The target is a MerR family transcriptional regulator from Chloroflexota, and the binder is a 67-residue miniprotein.

Target sequence: MYLTMQEVAELTGISAYTIRFYEKSGILPRIERSESGIRRFSEADVACLRYIADFKKTGMALEDIAPLIAEISRYGCILNKYEQGEATEQSVIKRYQLLREQQQRLLEQRENLDRMLAEVGRKLERYERHFAAQSALAASGASAKESIER

Starting binder: GAEALREEFNKLSPEQQARLRDFLSDMMEDDDGGPPAEFVEALVLALEYMLGPDAPELIAAVREYFQ

Here is the predicted structure of the unmutated complex.
Amino acid sequence: MYLTMQEVAELTGISAYTIRFYEKSGILPRIERSESGIRRFSEADVACLRYIADFKKTGMALEDIAPLIAEISRYGCILNKYEQGEATEQSVIKRYQLLREQQQRLLEQRENLDRMLAEVGRKLERYERHFAAQSALAASGASAKESIER
Amino acid sequence: GAEALREEFNKLSPEQQARLRDFLSDMMEDDDGGPPAEFVEALVLALEYMLGPDAPELIAAVREYFQ
Repeated sequence: MYLTMQEVAELTGISAYTIRFYEKSGILPRIERSESGIRRFSEADVACLRYIADFKKTGMALEDIAPLIAEISRYGCILNKYEQGEATEQSVIKRYQLLREQQQRLLEQRENLDRMLAEVGRKLERYERHFAAQSALAASGASAKESIER
Repeated sequence: GAEALREEFNKLSPEQQARLRDFLSDMMEDDDGGPPAEFVEALVLALEYMLGPDAPELIAAVREYFQ
């Protein structure tokens, strides 16, 4: 199934300006065009765009995202290029080291997020206890009034 | 302002200027006047990608100009 630029922008939340930039920069592989020259986005193209958006949400710089997208999408997987004689062993090692560095950075972010979630959770629990106490006081007041009237 | 933006742009190498002009032309391809905020964010993204650490003053000028 193929999608138009407008459909992809609506589906992904990524502007047409940004999608064209991704294509021009090579982060997104060249998008097929119809006979009339209109872009035809595949499911793989949409998946790439969603990965880019997800990695950006972690605060990762686009220059670090680009090689990850290449590996995930298979369009620029360095091992495939090596098997085709289009990459060196040195480039394979370099890509591996980059991927390991990105993994470590993401793991550190997860640990930081876990700490932040714990702190926010503790604050919310204090507020929830406050609201429960207020409800109990209102119920006690109504109950006490009912007892007095008896 | 426009002067600050032009000044920062002129500090770029001729090669960087040409690359940026090429991206701007392609970004405007088939454009029917999308929201200015989306254009600015795509432009900032392109600057960060093409120029990296060399662009912070230019990016600031872009954001201020379109503010």

Every structure and every outcome here is computed by a structure prediction model; no assay has measured any of this binding.

### Step 1: L45E

Let us begin on helix 3 of the binder. Can anyone help me understand the effect of L45E on how well the binder is predicted to recognise the target?

Result: Predicted recognition improves, and L45E enters the current lead. In the starting design, binder L45 lies against target F21, Y22 and L62, a greasy residue among mostly greasy neighbours. E45 keeps Y22 and L62, gives up F21, and adds a hydrogen bond to Y22 and a salt bridge with K56. The likely reason is charge: an acid can pair with the lysine, and leucine cannot. Elsewhere, binder D31 loses its contacts with target Y17, while D30 picks up a salt bridge with R20.

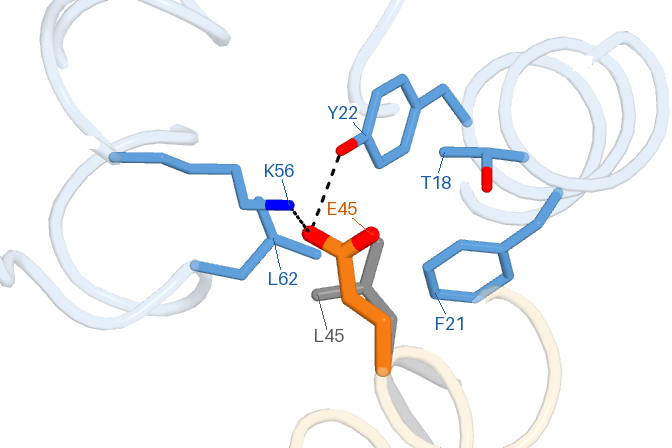
L45E in close-up, with the old side chain gray, the new one orange, and target residues T18, F21, Y22, K56 and L62 blue. Each close-up shows one of several predicted models, with close polar atoms joined by dashes; the description keeps to bonds found in a majority of the models.

### Step 2: F23L

Now to helix 2, where binder F23 rests against target F21. Does F23L make the predicted association less stable?

Result: No, the association is predicted to become more stable, and F23L joins the current lead. L23 still covers F21 and now also touches K24. Perhaps a smaller, flexible aliphatic side chain is simply enough for this spot. The loop after the helix changes too: binder E29 gains a backbone hydrogen bond to R20 and D31 regains its hydrogen bond and packing with Y17, while the salt bridge from D30 to R20 disappears.

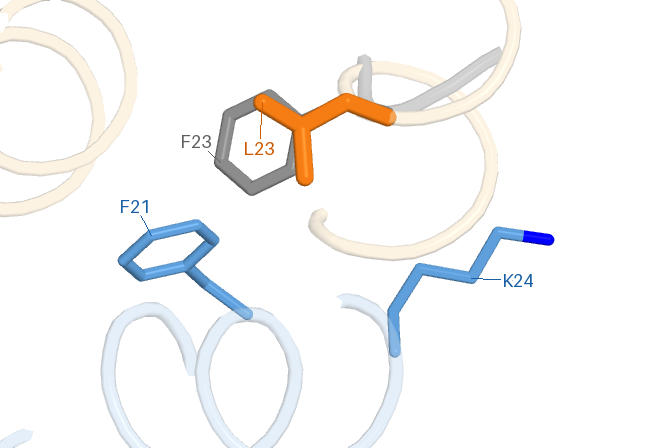
F23L in close-up, with target residues F21 and K24.

### Step 3: M27K, E38A, F39Y and A46E

What about four substitutions at once? M27 on helix 2 touches target F21 and makes a backbone hydrogen bond to R20. On helix 3, E38 meets S15 and Y17, F39 covers Y17, and A46 sits against F21. Does the set M27K, E38A, F39Y and A46E improve predicted binding, or is it a liability?

Result: It is predicted to be a serious liability, far worse than the current lead, which stays unchanged. The model finds no reliable placement for the variant, so there are no new contacts to read. Two of the changes put charge where uncharged side chains had met F21, which may be part of the trouble. The four were tried together, though, so none can be blamed alone.

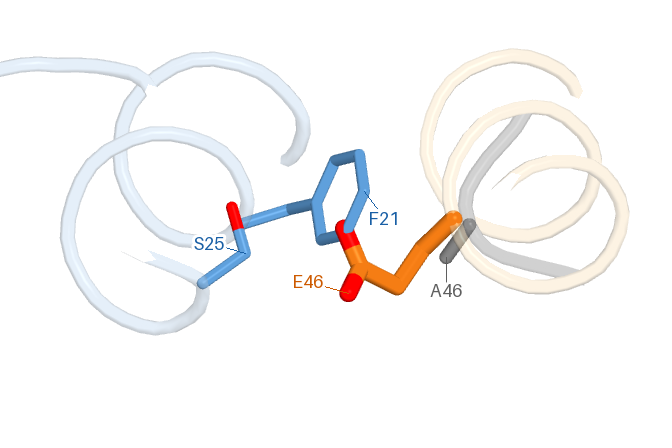
A46E in close-up, with the variant laid onto the earlier design's pose and target residues F21 and S25 drawn.

### Step 4: E3D and L23I

Here is a gentler pair. E3 on helix 1 has no lasting contact with the target; L23 touches F21 and K24. Does combining E3D with L23I weaken the predicted interaction?

Result: No, the interaction is predicted to tighten, and both substitutions are carried forward. D3 remains away from the target. I23 keeps F21 but drops K24, and the neighbouring binder residue D22 now packs against K24 as well. Isoleucine is still aliphatic, so the greasy contact with F21 survives. The contacts do not show why the pair should do better, nor which member matters.

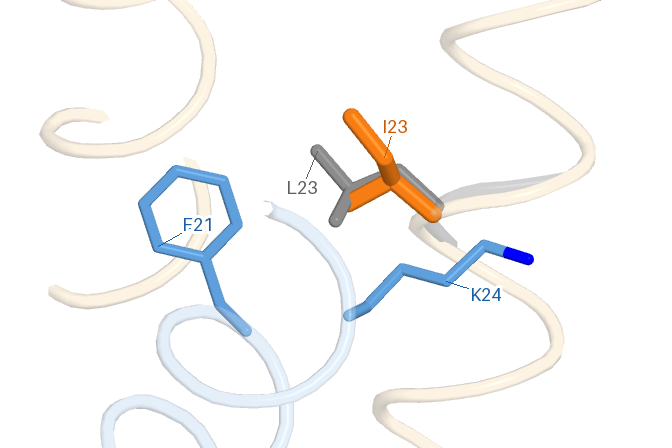
L23I in close-up, with target residues F21 and K24.

### Step 5: D22N, M28R, A46P and Y49R

Look at what these positions do first. Binder D22 has a salt bridge with target K24, M28 only grazes R20, and A46 lies on F21. Y49 on helix 3 spans F21, S25, I27, L62 and E63. Can anyone help me understand the effect of D22N, M28R, A46P and Y49R together on predicted recognition?

Result: Predicted recognition suffers badly, and the current lead stands. Again no trustworthy docked arrangement emerges. Asparagine has no charge to offer K24, arginine replaces a broad aromatic surface at 49, and proline tends to disrupt a helix. Any of these could hurt; the combination cannot tell us which does.

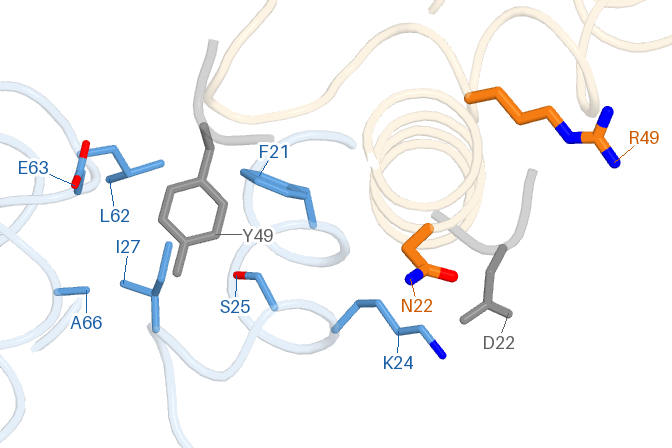
Y49R and D22N in close-up, with the variant laid onto the earlier design's pose and target residues F21, K24, S25, I27, L62, E63 and A66 drawn.

### Step 6: A46L

This time a single change, at a helix 3 position that faces target F21. Does A46L make the predicted association less stable?

Result: Yes, the association is predicted to become less stable, so alanine stays. L46 still touches F21, as A46 did, so extra bulk brings no new partner. Binder D22 also loses its packing against K24. A plausible reading is that the larger side chain crowds a close contact, though the contact list alone does not prove it.

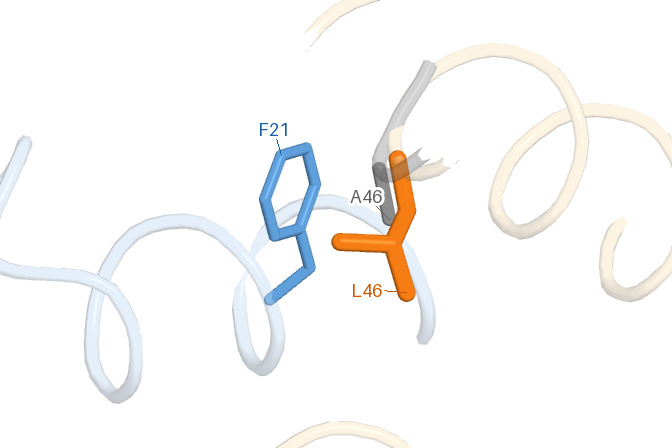
A46L in close-up, with target residue F21.

### Step 7: E29Y and Y49V

Binder E29, in the loop after helix 2, forms salt bridges with target R33 and R39. Y49 is the broad aromatic contact we have just met. Do E29Y and Y49V improve predicted binding, or are they a liability?

Result: They are predicted to be a liability, and a large one; neither is kept. The model cannot place this variant dependably. The pair removes an acid facing two arginines and shrinks a large aromatic side chain, and either loss could matter. We cannot divide the blame between them.

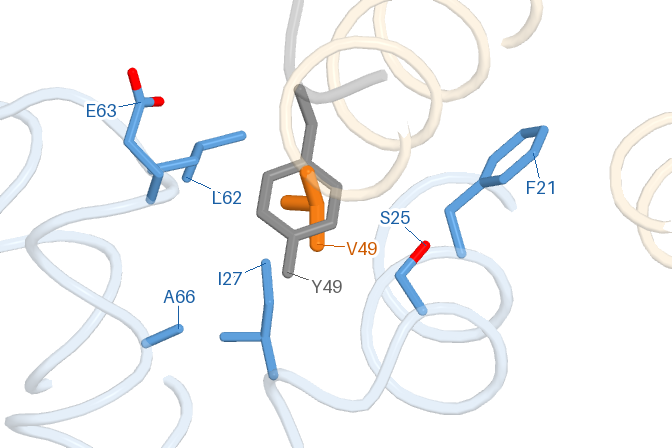
Y49V in close-up, with target residues F21, S25, I27, L62, E63 and A66.

### Step 8: L24V and D26Y

Back to helix 2. Binder L24 does not engage the target, while D26 packs against K24 and forms a salt bridge with it. Do L24V and D26Y weaken the predicted interaction?

Result: No, the interaction is predicted to tighten, and both enter the current lead. V24 still does not engage the target. Y26 gives up the salt bridge but reaches further, packing on R20, E23 and K24 and hydrogen bonding with E23, R33 and R39. Tyrosine's size and polar hydroxyl may suit this mixed, charged patch. Binder D22 loses its packing on K24, and the pair was not separated.

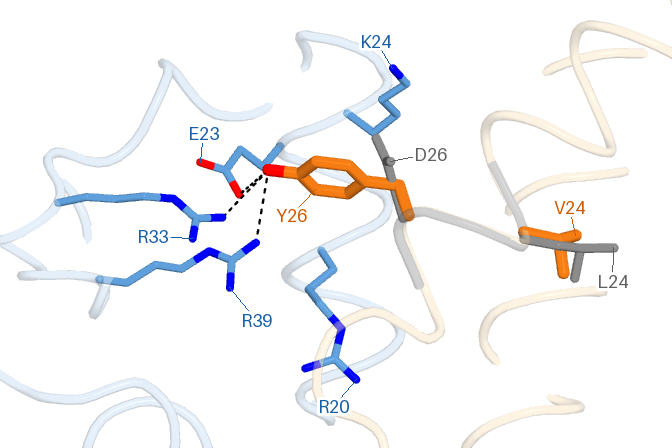
D26Y and L24V in close-up, with target residues R20, E23, K24, R33 and R39.

### Step 9: S25D, Y26A, A37E and E38D

So should we protect that tyrosine? Here it becomes alanine, alongside S25D and A37E, at positions without lasting target contact, and E38D, where the side chain meets S15 and Y17. Can anyone help me understand the effect of these four substitutions on predicted recognition?

Result: Predicted recognition improves, and all four are carried forward. A26 keeps only K24 from tyrosine's long list of partners. D38 holds S15 and Y17, D25 and E37 remain off the target, and E45 adds packing on F21. Two salt bridges vanish: D22 with K24, and D30 with R39. The contacts do not explain the gain, but they teach caution: more contacts need not mean a better prediction.

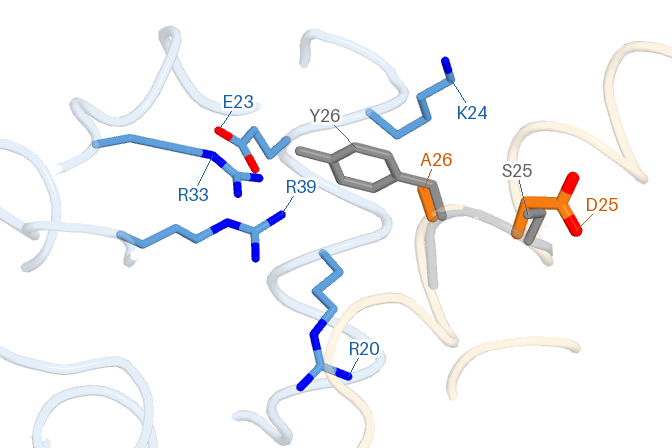
Y26A and S25D in close-up, with target residues R20, E23, K24, R33 and R39.

### Step 10: A26D, D30Q, F39K and A42V

A26 touches K24, and D30 in the loop only brushes R20, R33 and R39. On helix 3, F39 covers Y17 and A42 nestles against Y17 and T18. Does changing them to A26D, D30Q, F39K and A42V make the predicted association less stable?

Result: Yes, much less stable by prediction, and the current lead is untouched. No dependable arrangement is found. Swapping an aromatic residue for a charged one against Y17 is a reasonable suspect, but only a suspect, since three other changes came with it.

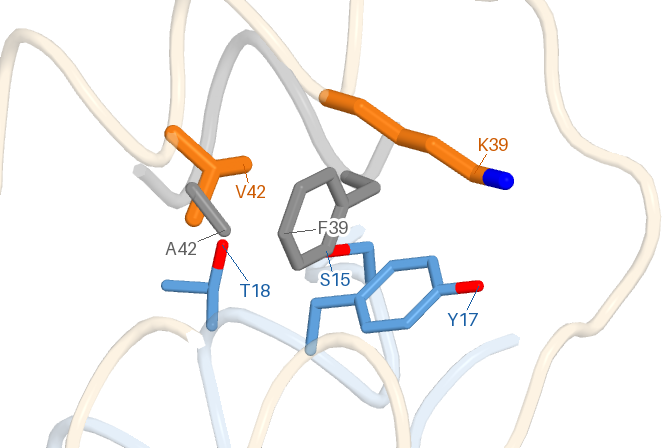
A42V and F39K in close-up, with target residues S15, Y17 and T18.

### Step 11: E29T, G33I, A46F and Y49L

Now E29 loses its acid, G33 in the loop gains bulk near Y17, A46 becomes large, and Y49 loses its aromatic ring. Does the set E29T, G33I, A46F and Y49L improve predicted binding, or is it a liability?

Result: It is predicted to be a large liability, and none of it is kept. This time the contacts can be read. T29 loses the salt bridges with R33 and R39 and the backbone hydrogen bond to R20. L49 keeps F21, L62 and E63 but drops S25 and I27. F46 still meets only F21, and I33 still just grazes Y17. Binder D31 also loses Y17, while I23 gains K24. Threonine's lack of charge fits the lost salt bridges, but the overall fall belongs to the set.

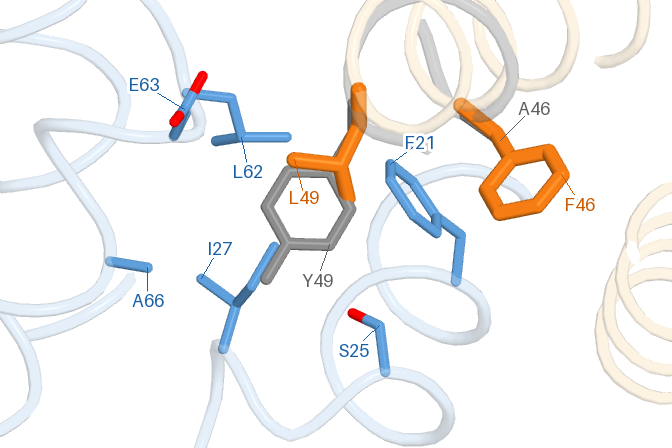
Y49L and A46F in close-up, with target residues F21, S25, I27, L62, E63 and A66.

### Step 12: D38Q

One change, at the start of helix 3, beside target S15 and Y17. Does D38Q weaken the predicted interaction?

Result: No, the interaction is predicted to be essentially unaffected, and D38 stays in the current lead. Q38 packs on the same two residues. Neither side chain forms a salt bridge here, which may be why losing the charge costs so little.

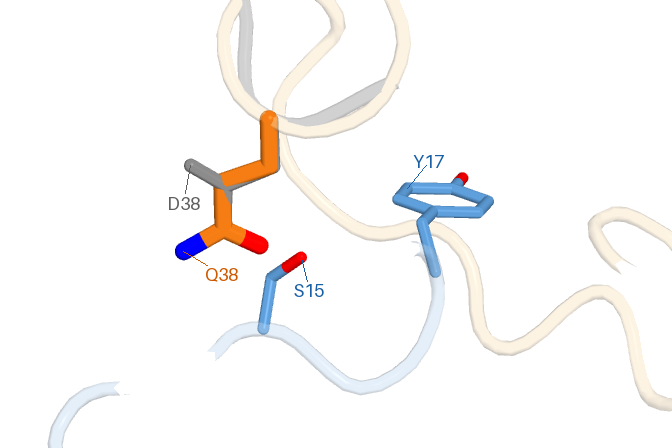
D38Q in close-up, with target residues S15 and Y17.

### Step 13: A26W and A46S

If tyrosine could reach widely from position 26, what of tryptophan? Can anyone help me understand the effect of A26W with A46S on predicted recognition?

Result: Predicted recognition suffers, and both alanines stay. W26 packs on R20, E23, K24 and R30, and its side chain hydrogen bonds to the backbone of R20. S46 keeps F21. D22 and D32 gain salt bridges, with K24 and R20 respectively, yet I23 and E45 both lose F21. Bulk at 26 may come at the expense of that greasy contact, though A46S could also contribute.

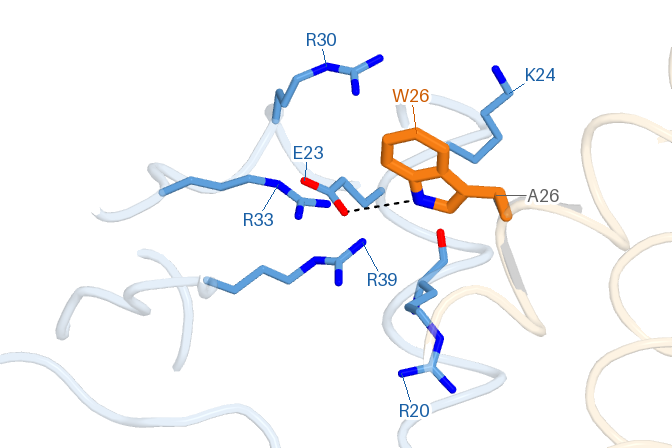
A26W in close-up, with target residues R20, E23, K24, R30, R33 and R39.

### Step 14: D38E

Back to position 38, now with the longer acid. Does D38E make the predicted association less stable?

Result: No, predicted stability is about the same, and D38 is retained. E38 still packs on S15 and Y17; the only listed loss is Y49's contact with S25. Both acids keep the same charge and the same neighbours, so a small difference in length seems to matter little.

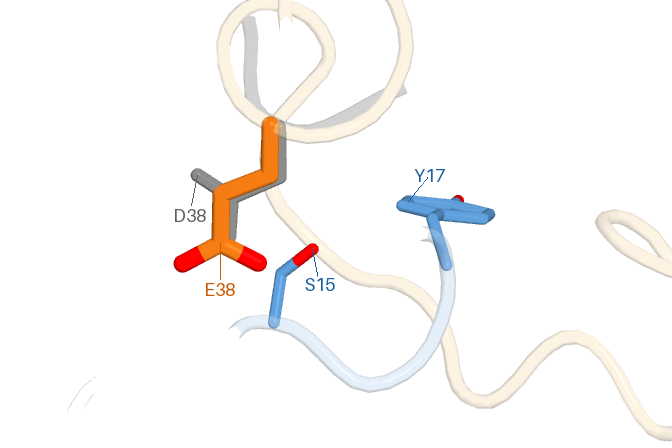
D38E in close-up, with target residues S15 and Y17.

### Step 15: D30V, D31N, E45Y and Y49Q

D31 hydrogen bonds to Y17 and packs on it; E45 holds the salt bridge with K56; Y49 covers its broad patch; D30 lies near the arginines. Do D30V, D31N, E45Y and Y49Q improve predicted binding, or are they a liability?

Result: They are predicted to be a severe liability, and the current lead stands. The model gives no reliable placement. Three acids disappear near a target surface rich in basic residues, which may contribute, but the Y49 change is mixed in with them.

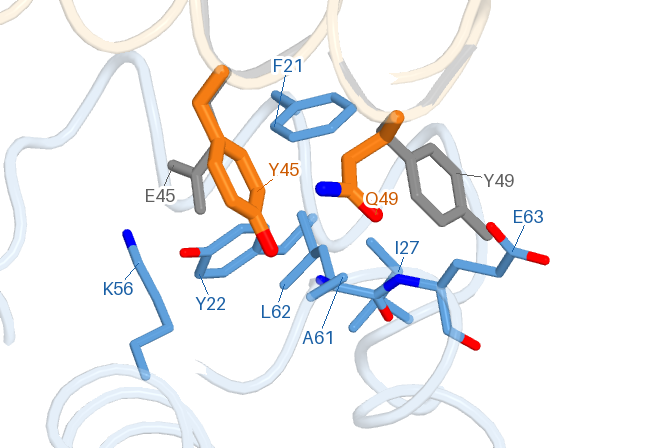
E45Y and Y49Q in close-up, with the variant laid onto the earlier design's pose and target residues F21, Y22, I27, K56, A61, L62 and E63 drawn.

### Step 16: E45A and Y49W

Can a larger aromatic at 49 make up for a smaller residue at 45? Do E45A and Y49W weaken the predicted interaction?

Result: Yes, the interaction is predicted to weaken, and neither is adopted. A45 keeps only F21, losing Y22, L62 and the salt bridge with K56. W49 retains all of tyrosine's partners and adds A66, and M28 gains Y17. Alanine cannot pair with a lysine, so the lost charge is a fair explanation, though the tryptophan is not cleared.

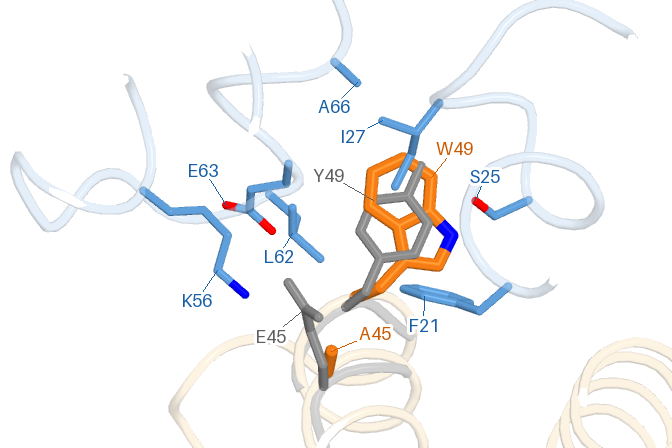
Y49W and E45A in close-up, with target residues F21, S25, I27, K56, L62, E63 and A66.

### What this target wants from a binder

The best design is the one that came out of step 9, predicted to be far better than the start.

Final binder: GADALREEFNKLSPEQQARLRDIVDAMMEDDDGGPPEDFVEALVEALEYMLGPDAPELIAAVREYFQ

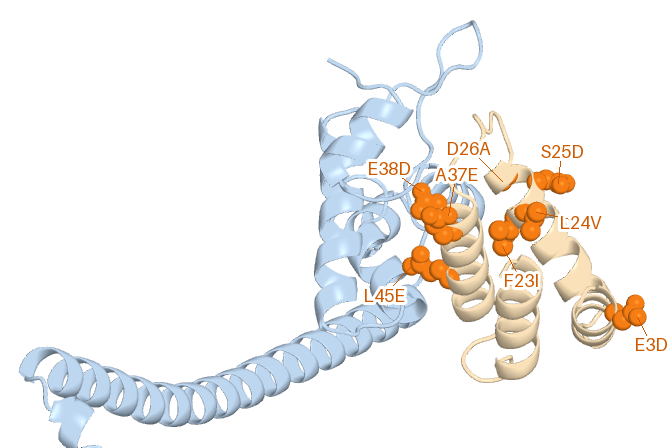
The whole final complex, with the target pale blue, the binder pale orange, and the side chains that differ from the start shown as orange spheres.

What do the predictions favor? Around target F21, a compact aliphatic at 23 and a small residue at 46. Alanine at 46 beats leucine in a direct test, and every other replacement there sits in a losing set. At 49, keep tyrosine: arginine, valine, leucine, glutamine and tryptophan all appear in losing sets, though never alone.

At 45, favor glutamate, which can pair with K56; its gain over leucine was tested singly. Keep E29 facing R33 and R39, and D31 beside Y17, with the caution that their replacements were always tested in company. The same caution applies to keeping F39 and A42 against Y17, and M27 near F21 and R20.

Position 38 is forgiving: aspartate, glutamate and glutamine are predicted to perform alike. Position 26 is subtler. Tyrosine and then alanine each arrived in improving sets, while aspartate and tryptophan later fell in losing ones, so alanine is the present choice, not a proven rule.

What should you avoid? The predictions give no support to charge against F21 or Y17, to extra bulk at 46, or to counting contacts as if each one were a gain.